Target, acyl carrier protein from Streptomyces: MEQNEILENILEFLAKMPGWRGEVTADTQVLDTGQLDSLGIITLMSYIEDSLKVSIPESEFRFERFSTPRSIADLVQENSDGPVVA

Starting binder, a nanobody (VHH): QVQLVESGGGLVQTGGSLRLSCAASGRTSSILITGWFRQAPGKEREFVSSIIIRMGLTFYANSVKGRFTISRDNAKNTVYLQMNSLKAEDTAVYYCAALVKYNPDATFSEAVDYWGQGTQVTVSS

Here is the predicted structure of the unmutated complex.
């Protein structure tokens, strides 16, 4: 899956989350602003694993990897070649 | 079922430090998020901090960023809140909170499944 497709999917998902306010773009600081809280991250991870079929290893669970939709999309793309089996 | 027991509260002077503990028992493997809330007299309960147990990611209310640190010890099923540079406005009952049910339609504050009984923190001049 291309990074731009991943990014579009993440942006669409975030815009639908409960309590989300305003526009979301690739560079929105979603953690620093508090727009994405702890349950929101769990919800996002569930979406990535179940819908996008990407498993993110625990070694990638760092604050800076989830700071923007772009960084999340990069994280997803980096792990999309891993244990994905057709 | 999950049970949460807080400890470590007490009386401390302005500028001092305290470390709160939240020991979880029961079905602790089901806990997704553990966090801290506080309630001062005459005020609504407010979010302080949370940690995603599997990921280790931490979250803070703006009023405590830089002063409080949440951490976990998964081997002991215990979450800690290190409170530094305490101020009079930090005086409250501090509650441990756990979420075990995934709820995509809520925030953590709205979806807490289990509460501890609370521990009093009093900051005096």
């Amino acid at each position: 899956m291309e990074q731009n497709e991943i990014l579009e999917n993440i942006l669409e998902f975030l815009a639908k989350m409960p309590g989300w306010r305003g526009e979301v773009t690739a560079d929105t600081q979603v953690l620093d602003t508090g727009q994405l809280d702890s349950l929101g991250i769990i919800t996002l991870m569930s979406y990535i694993e179940d819908s996008l079929k990407v498993s993110i290893p625990e070694s990638e669970f760092r604050f800076e990897r989830f700071s923007t939709p772009r960084s999340i999309a990069d994280l997803v793309q980096e792990n999309s070649d891993g244990p994905v089996v057709a | 079922q999950v049970q949460l027991v807080e400890s470590g509260g007490g009386l401390v002077q302005t500028g001092g430090s305290l470390r709160l503990s939240c020991a979880a028992s029961g079905r602790t493997s089901s806990i997704l998020i553990t966090g801290w809330f506080r309630q001062a007299p005459g005020k609504e309960r407010e979010f302080v901090s949370s940690i995603i147990i599997r990921m280790g990611l931490t979250f803070y209310a703006n009023s405590v960023k830089g002063r409080f640190t949440i951490s976990r010890d998964n081997a002991k099923n215990t979450v800690y809140l290190q409170m530094n540079s305490l101020k009079a406005e930090d005086t409250a009952v501090y509650y441990c909170a756990a979420l075990v049910k995934y709820n995509p339609d809520a925030t953590f504050s709205e979806a807490v499944d289990y509460w501890g009984q609370g521990t009093q923190v009093t900051v005096s001049s």

The site comprised helical target residues S38, L39, I41, I42, T43 and M45, the adjoining D37, and a patch around F61 and F66. The nanobody engaged it mainly through CDR2, supported by CDR1 and CDR3. Numbering is sequential along each chain, rather than by an antibody scheme, and all mutations were in the binder. Every structure and every gain, loss or neutral effect described here was computed, not measured. Each round began from the best design so far, the incumbent.

Round 1 introduced S50->R in CDR2, where serine hydrogen-bonded to target S38. With arginine in place, predicted binding was far weaker than for the starting design, and no reliable binding mode emerged. The long, charged side chain probably could not fit where a small hydroxyl had met the target.

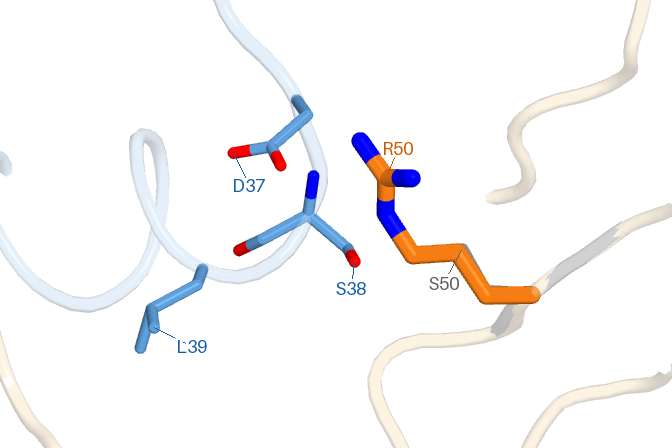
S50->R is overlaid on the earlier pose near target D37, S38 and L39, with the old side chain gray, the new orange and target residues blue. Only one of the repeated predictions is pictured each time, with dashes for its possible hydrogen bonds; the text counts only contacts that most of the models share.

Round 2 tested L32->I + F59->Y. Binder L32 in CDR1 grazed target I42, while F59 in CDR2 lay against target L31, D37, S38 and I41. All told, the variant was predicted to bind far more weakly, and its placement was uncertain. Burial of the tyrosine hydroxyl or the altered branching at position 32 could have been responsible.

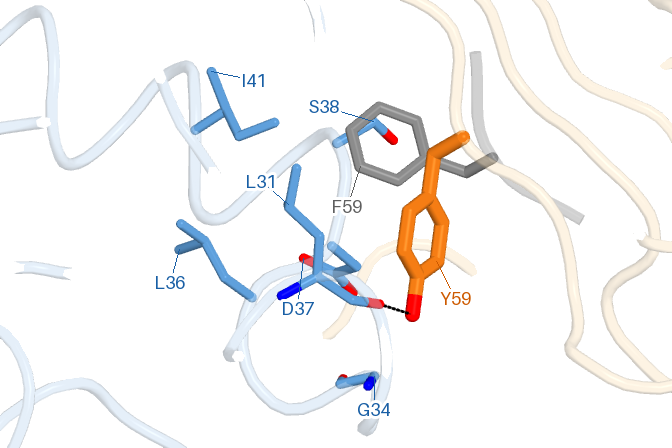
F59->Y is shown with target L31, D37, S38 and I41.

Round 3 combined F59->E + T107->K + F108->Y. Besides the F59 ring, this replaced two CDR3 residues: T107, which brushed target D37 and L39, and F108, which shared a backbone hydrogen bond with D37. The mutations made the nanobody a much worse predicted binder, without a dependable pose. Placing a carboxylate near the target's acidic D37 and nonpolar I41 was a plausible cause, although it was not tested alone.

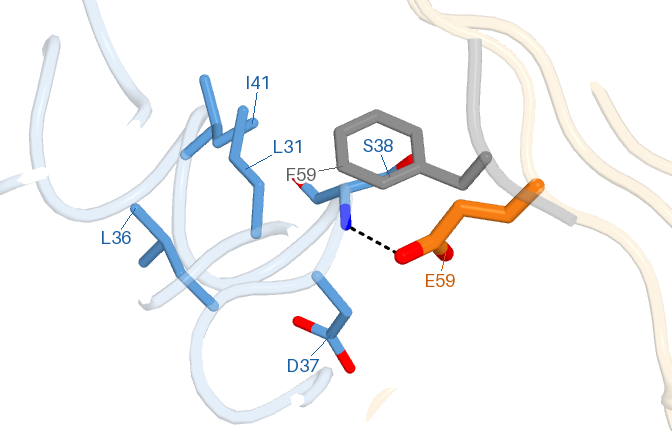
F59->E is shown with target L31, D37, S38 and I41.

Round 4 made the single mutation T107->R, at the threonine lying loosely beside target D37 and L39. The modelled interface was far more stable, and the variant became the incumbent. Arginine hydrogen-bonded to the backbone of target G34 and Q35 and rested against D37. Its length apparently let it engage a loop that threonine could hardly reach.

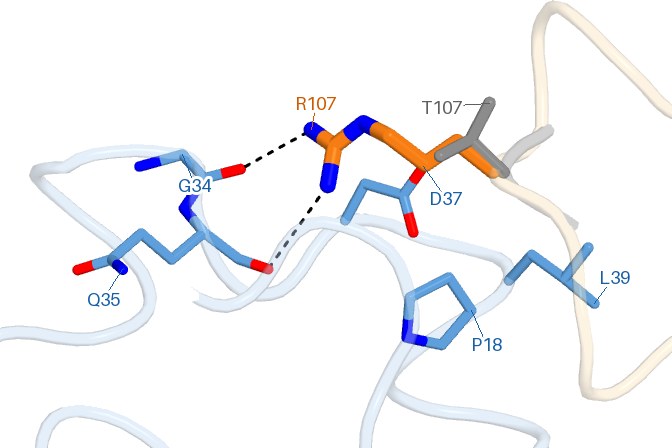
T107->R is shown with target G34, Q35, D37 and L39.

Round 5 tested L99->I + F108->Y in CDR3, where L99 contacted target L39 and F108 made the backbone bond to target D37. The incumbent remained by far the better predicted binder. I99 still met L39, but Y108 had no persistent target contact, and binder R107 lost its hold on target G34, Q35 and D37. One or both mutations may have displaced the CDR3 loop.

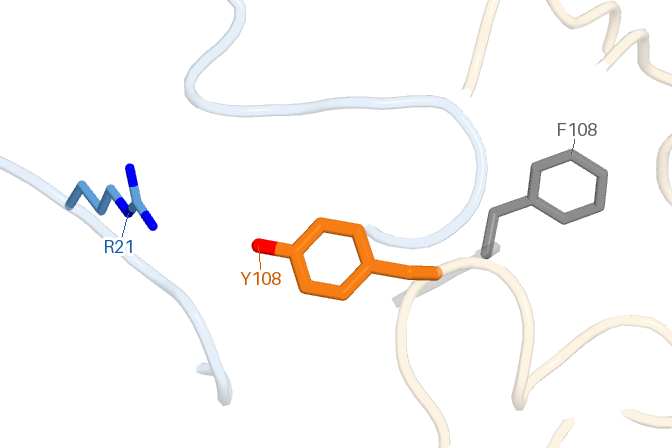
F108->Y is shown near target R21, with the old binder overlaid on the new pose.

Round 6 introduced M55->K at a CDR2 methionine nestled among target I41, M45, F61 and F66. With lysine in place, computed binding was weaker than for the incumbent. K55 retained only F61, which binder R54 no longer touched, and new contacts by binder L57 and Y102 did not compensate. This hydrophobic pocket probably suited a neutral thioether better than a charged amine.

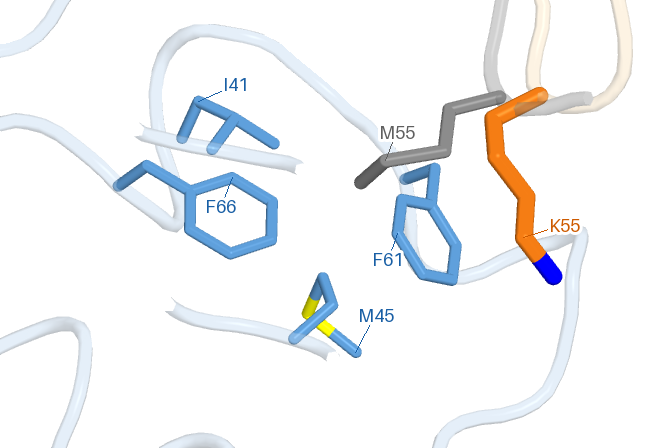
M55->K is shown with target I41, M45, F61 and F66.

Round 7 combined R54->G + R107->A + F108->L. In the incumbent, R54 of CDR2 leaned on target F61, R107 engaged target G34, Q35 and D37, and F108 bonded to D37. Overall, the variant was predicted to bind much more weakly and could not be placed with confidence. Alanine could not supply the hydrogen bonds of R107, and the other two mutations may have added to the loss.

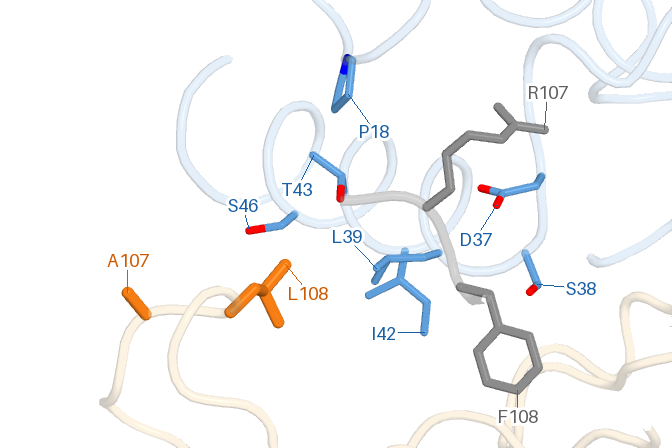
F108->L + R107->A is overlaid on the earlier pose near target P18, D37, S38 and L39.

Round 8 tested L57->F + Y102->I. Binder L57 in CDR2 touched target R62 and F66, and Y102 in CDR3 touched target I42 and T43. The pair improved predicted binding and was carried forward with R107. F57 kept the leucine's partners and added target I41, F61 and F63, while I102 preserved those of tyrosine. Binder L32 also settled against target I42, and binder F59 against target F63. Fuller coverage of the aromatic patch by F57 was a likely explanation, but neither mutation was isolated.

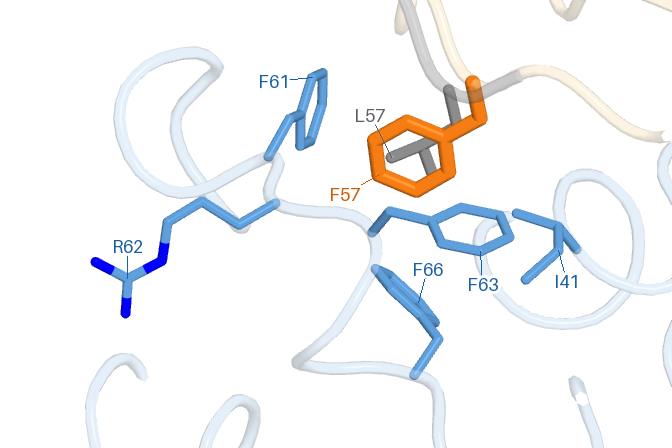
L57->F is shown with target I41, F61, R62, F63 and F66.

Round 9 combined I33->L + I52->M + N103->L, one in each CDR. I33 contacted target S38, L39 and I42; I52 contacted target S38, I41 and I42; and N103 skimmed target L39 and T43. The interface was predicted to be far less stable, with no well-defined arrangement. The two β-branched isoleucines may have fitted the helix in a way that similarly hydrophobic replacements could not.

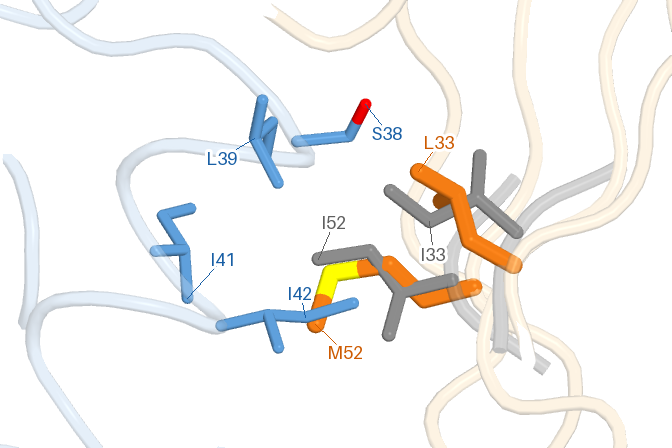
I52->M + I33->L is shown with target S38, L39, I41 and I42.

Round 10 tested R54->L + M55->Y. Both original residues touched target F61, and M55 also reached target I41, M45 and F66. The incumbent was still expected to be the better binder. L54 only grazed target E58, and Y55 lay against E58 and F61 without the rest of the pocket. Binder F57 lost target F61, and binder F59 lost target F63. The rigid tyrosine may have been unable to enter the space that methionine filled.

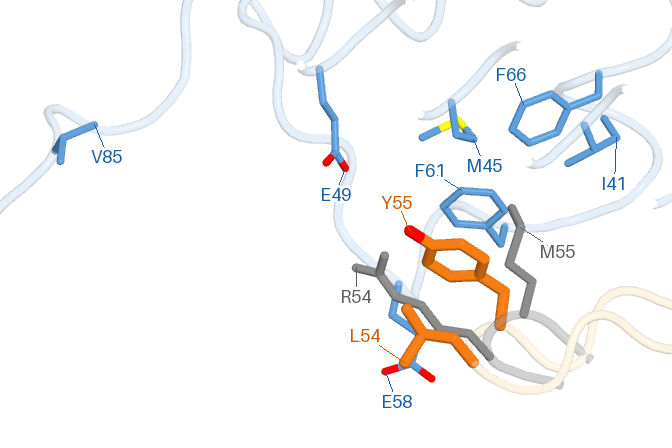
M55->Y + R54->L is shown with target I41, M45, E49, E58, F61 and F66.

Round 11 altered CDR3 with P104->E + D105->G + R107->F. P104 lightly touched target P18 and T43, D105 brushed P18, and R107 held target G34, Q35 and D37. With these mutations in place, predicted binding was stronger, and the variant became the incumbent. F107 lay on D37 without the arginine's hydrogen bonds, while E104 and G105 remained peripheral. Binder A106 gained contact with target P18, and binder L99 lost target L39. The contacts alone did not explain the gain, though removing proline and adding glycine may have let the loop settle differently.

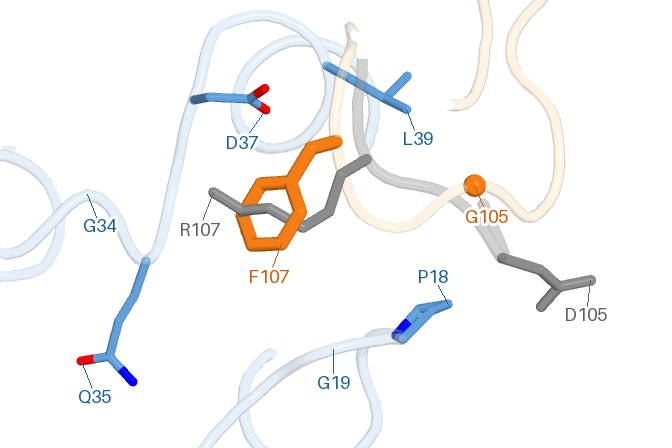
R107->F + D105->G is shown with target P18, G34, Q35, D37 and L39.

Round 12 introduced A106->M at the alanine now resting on target P18. On balance, the variant was predicted to bind about equally well, and it was not retained. Methionine made only glancing contact with target D37, L39 and G40, while binder L99 regained L39. Small gains and losses may have cancelled.

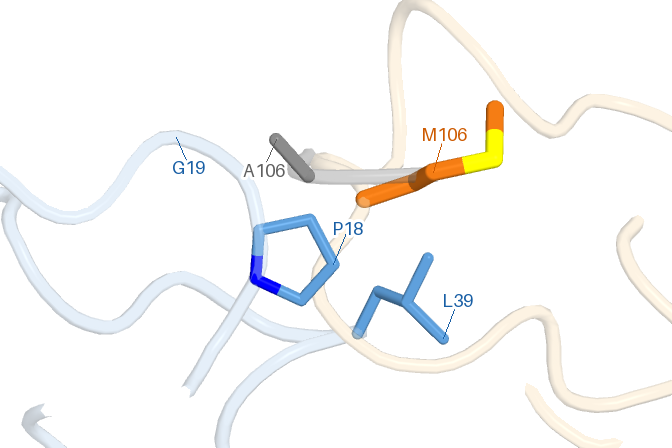
A106->M is shown with target P18, G19 and L39.

Round 13 tested T58->N in CDR2, where threonine just reached target F63. The mutation left computed binding essentially unchanged, and the incumbent was kept. Asparagine touched F63 just as lightly, suggesting that this side chain contributed little despite lying between binder F57 and F59.

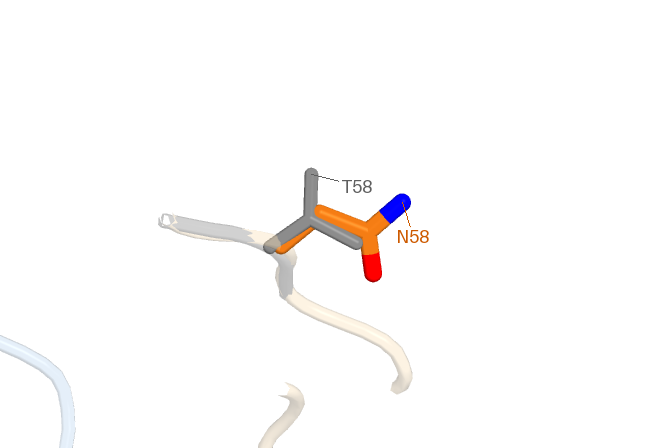
T58->N is shown with no target residue close enough to be drawn.

Round 14 combined S50->I + I102->M. Serine supplied the hydrogen bond to target S38, and I102 sat against target I42 and T43. The resulting interface was predicted to be much less stable, and no trustworthy pose was found. As in round 1, a larger residue had replaced the serine hydroxyl, which suggested a need for a small polar group there. A contribution from M102 could not be excluded.

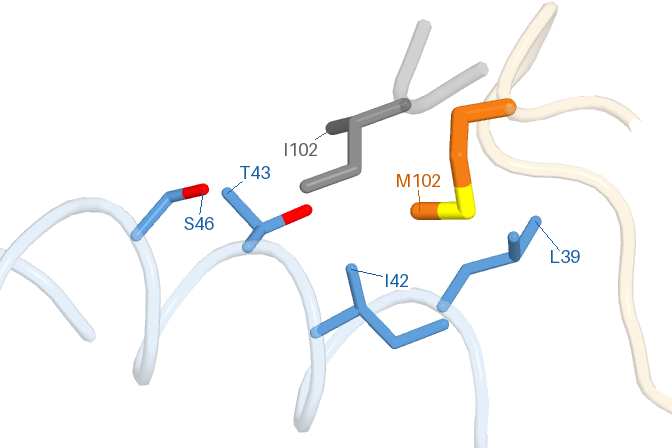
I102->M is shown with target L39, I42, T43 and S46.

Round 15 tested I33->G + R54->K + F59->V. I33 covered target S38, L39 and I42; R54 touched target F61 and, in this incumbent, formed a salt bridge with target E49; and F59 covered target D37, S38, I41 and F63. The incumbent remained the better predicted binder by a wide margin, and the variant had no clear binding mode. Lysine conserved the charge, so lost nonpolar bulk at positions 33 and 59 seemed the likelier cause.

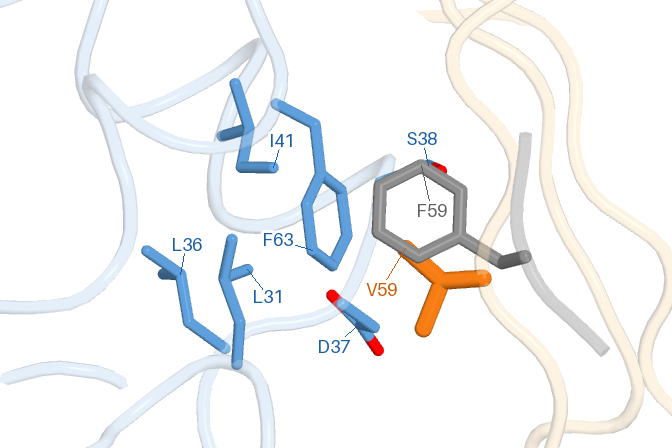
F59->V is shown with target D37, S38, I41 and F63.

Round 16 combined L32->Y + I52->F + F108->M. L32 met target I42, I52 met target S38, I41 and I42, and F108 made its backbone bond to target D37. With all three in place, expected binding was far weaker than for the incumbent, and the complex could not be modelled reliably. Two new rings may have crowded the helix around I42, although the loss of F108 could also have mattered.

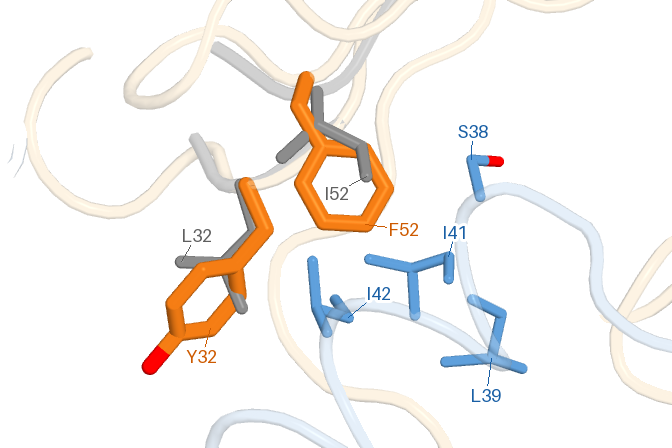
I52->F + L32->Y is overlaid on the earlier pose near target S38, L39, I41 and I42.

Round 17 tested G105->R + F108->L. G105 lay at the fringe of target P18 and L39, and F108 was bonded to target D37. Taken together, the mutations weakened predicted binding. R105 only brushed L39, L108 made no lasting contact, and binder A106 and F107 lost target P18 and D37, respectively. Gains elsewhere, including a salt bridge from binder R54 to target E58, did not offset this. As in round 5, the pattern suggested that the F108 ring helped position CDR3, even though its bond to the target involved the backbone.

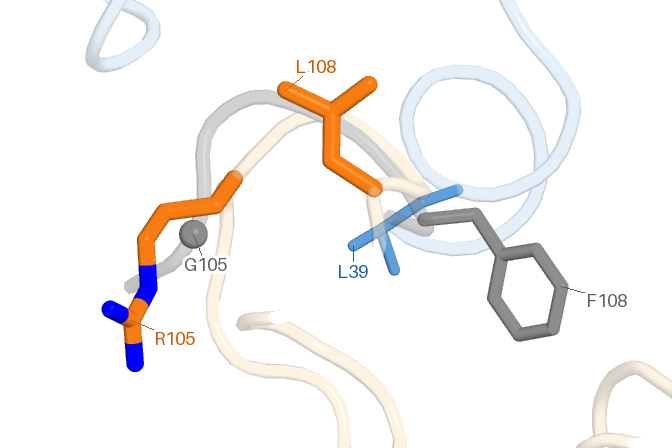
F108->L + G105->R is shown near target L39, with the old binder overlaid on the new pose.

Round 18 combined L32->I + R54->N + F59->Y. L32 touched target I42, R54 engaged target E49 and F61, and F59 lay over target D37, S38, I41 and F63. The set made the nanobody a far worse predicted binder, with its position unresolved. Asparagine could not form the salt bridge, but the other two mutations had given a similar result in round 2 and may have sufficed.

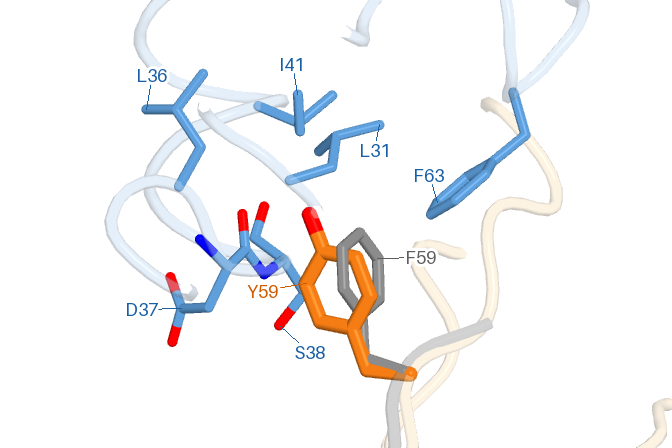
F59->Y is overlaid on the earlier pose near target D37, S38, I41 and F63.

Round 19 introduced I52->M alone, at the isoleucine facing target S38, I41 and I42. The modelled interface was far less stable, and the incumbent was kept. Methionine touched the same three residues, while binder R54 switched its salt bridge from target E49 to E58 and binder F107 gained target Q35. These changes did not readily explain so large a loss. Isoleucine's compact, branched shape may have mattered more than which residues it touched.

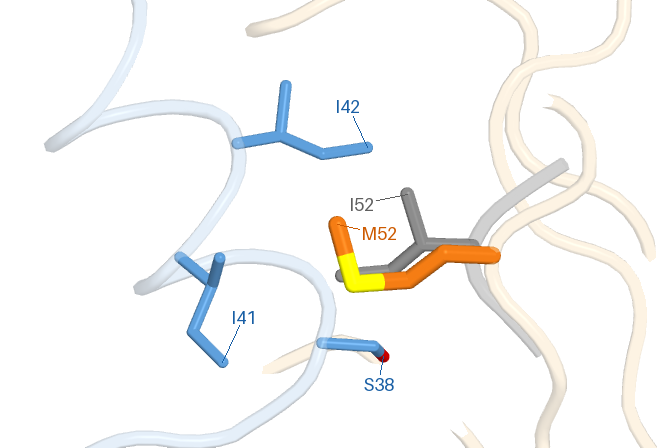
I52->M is shown with target S38, I41 and I42.

The best design overall came from round 11 and differed from the start by L57->F + Y102->I + P104->E + D105->G + T107->F. Its interface was modelled with confidence, and its predicted binding was far stronger than that of the starting nanobody.

Final sequence: QVQLVESGGGLVQTGGSLRLSCAASGRTSSILITGWFRQAPGKEREFVSSIIIRMGFTFYANSVKGRFTISRDNAKNTVYLQMNSLKAEDTAVYYCAALVKINEGAFFSEAVDYWGQGTQVTVSS

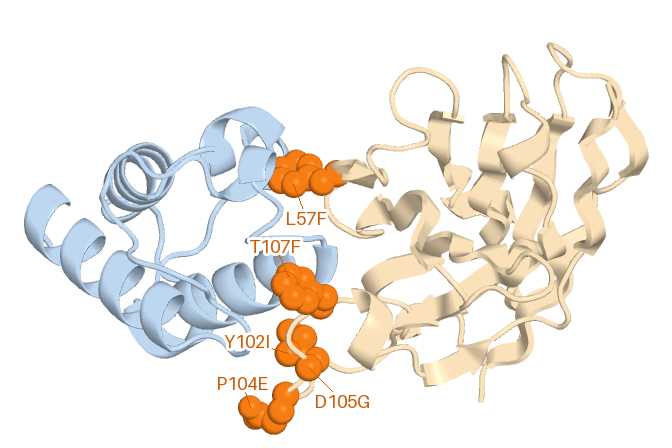
The final complex is shown with the target pale blue, the binder pale orange and side chains that differ from the start as orange spheres.

The predictions favored a closely fitted hydrophobic surface over target S38 to I42, supplied by binder I33, I52 and F59, with the small, polar S50 bonding to S38. Against the target's F61, F63 and F66 patch, they favored flexible, nonpolar M55 and aromatic F57, the latter introduced together with I102, which covered target I42 and T43. Binder R54 offered a positive charge to nearby target E49. Beside target D37, the preferred designs kept F108 and carried a large residue at 107, either arginine or, in the company of E104 and G105, phenylalanine. Binder positions 58 and 106 each tolerated the one substitution tried.

Single mutations argued against arginine at binder position 50, methionine at 52 and lysine at 55. Every variant that replaced binder L32, I33, R54, F59 or F108 was also predicted to bind worse, although these positions were changed only in combinations. In sum, the predictions favored preserving side-chain shape at the center of the interface, where even a conservative swap could be costly, and extending contact toward the target's aromatic patch and D37 loop.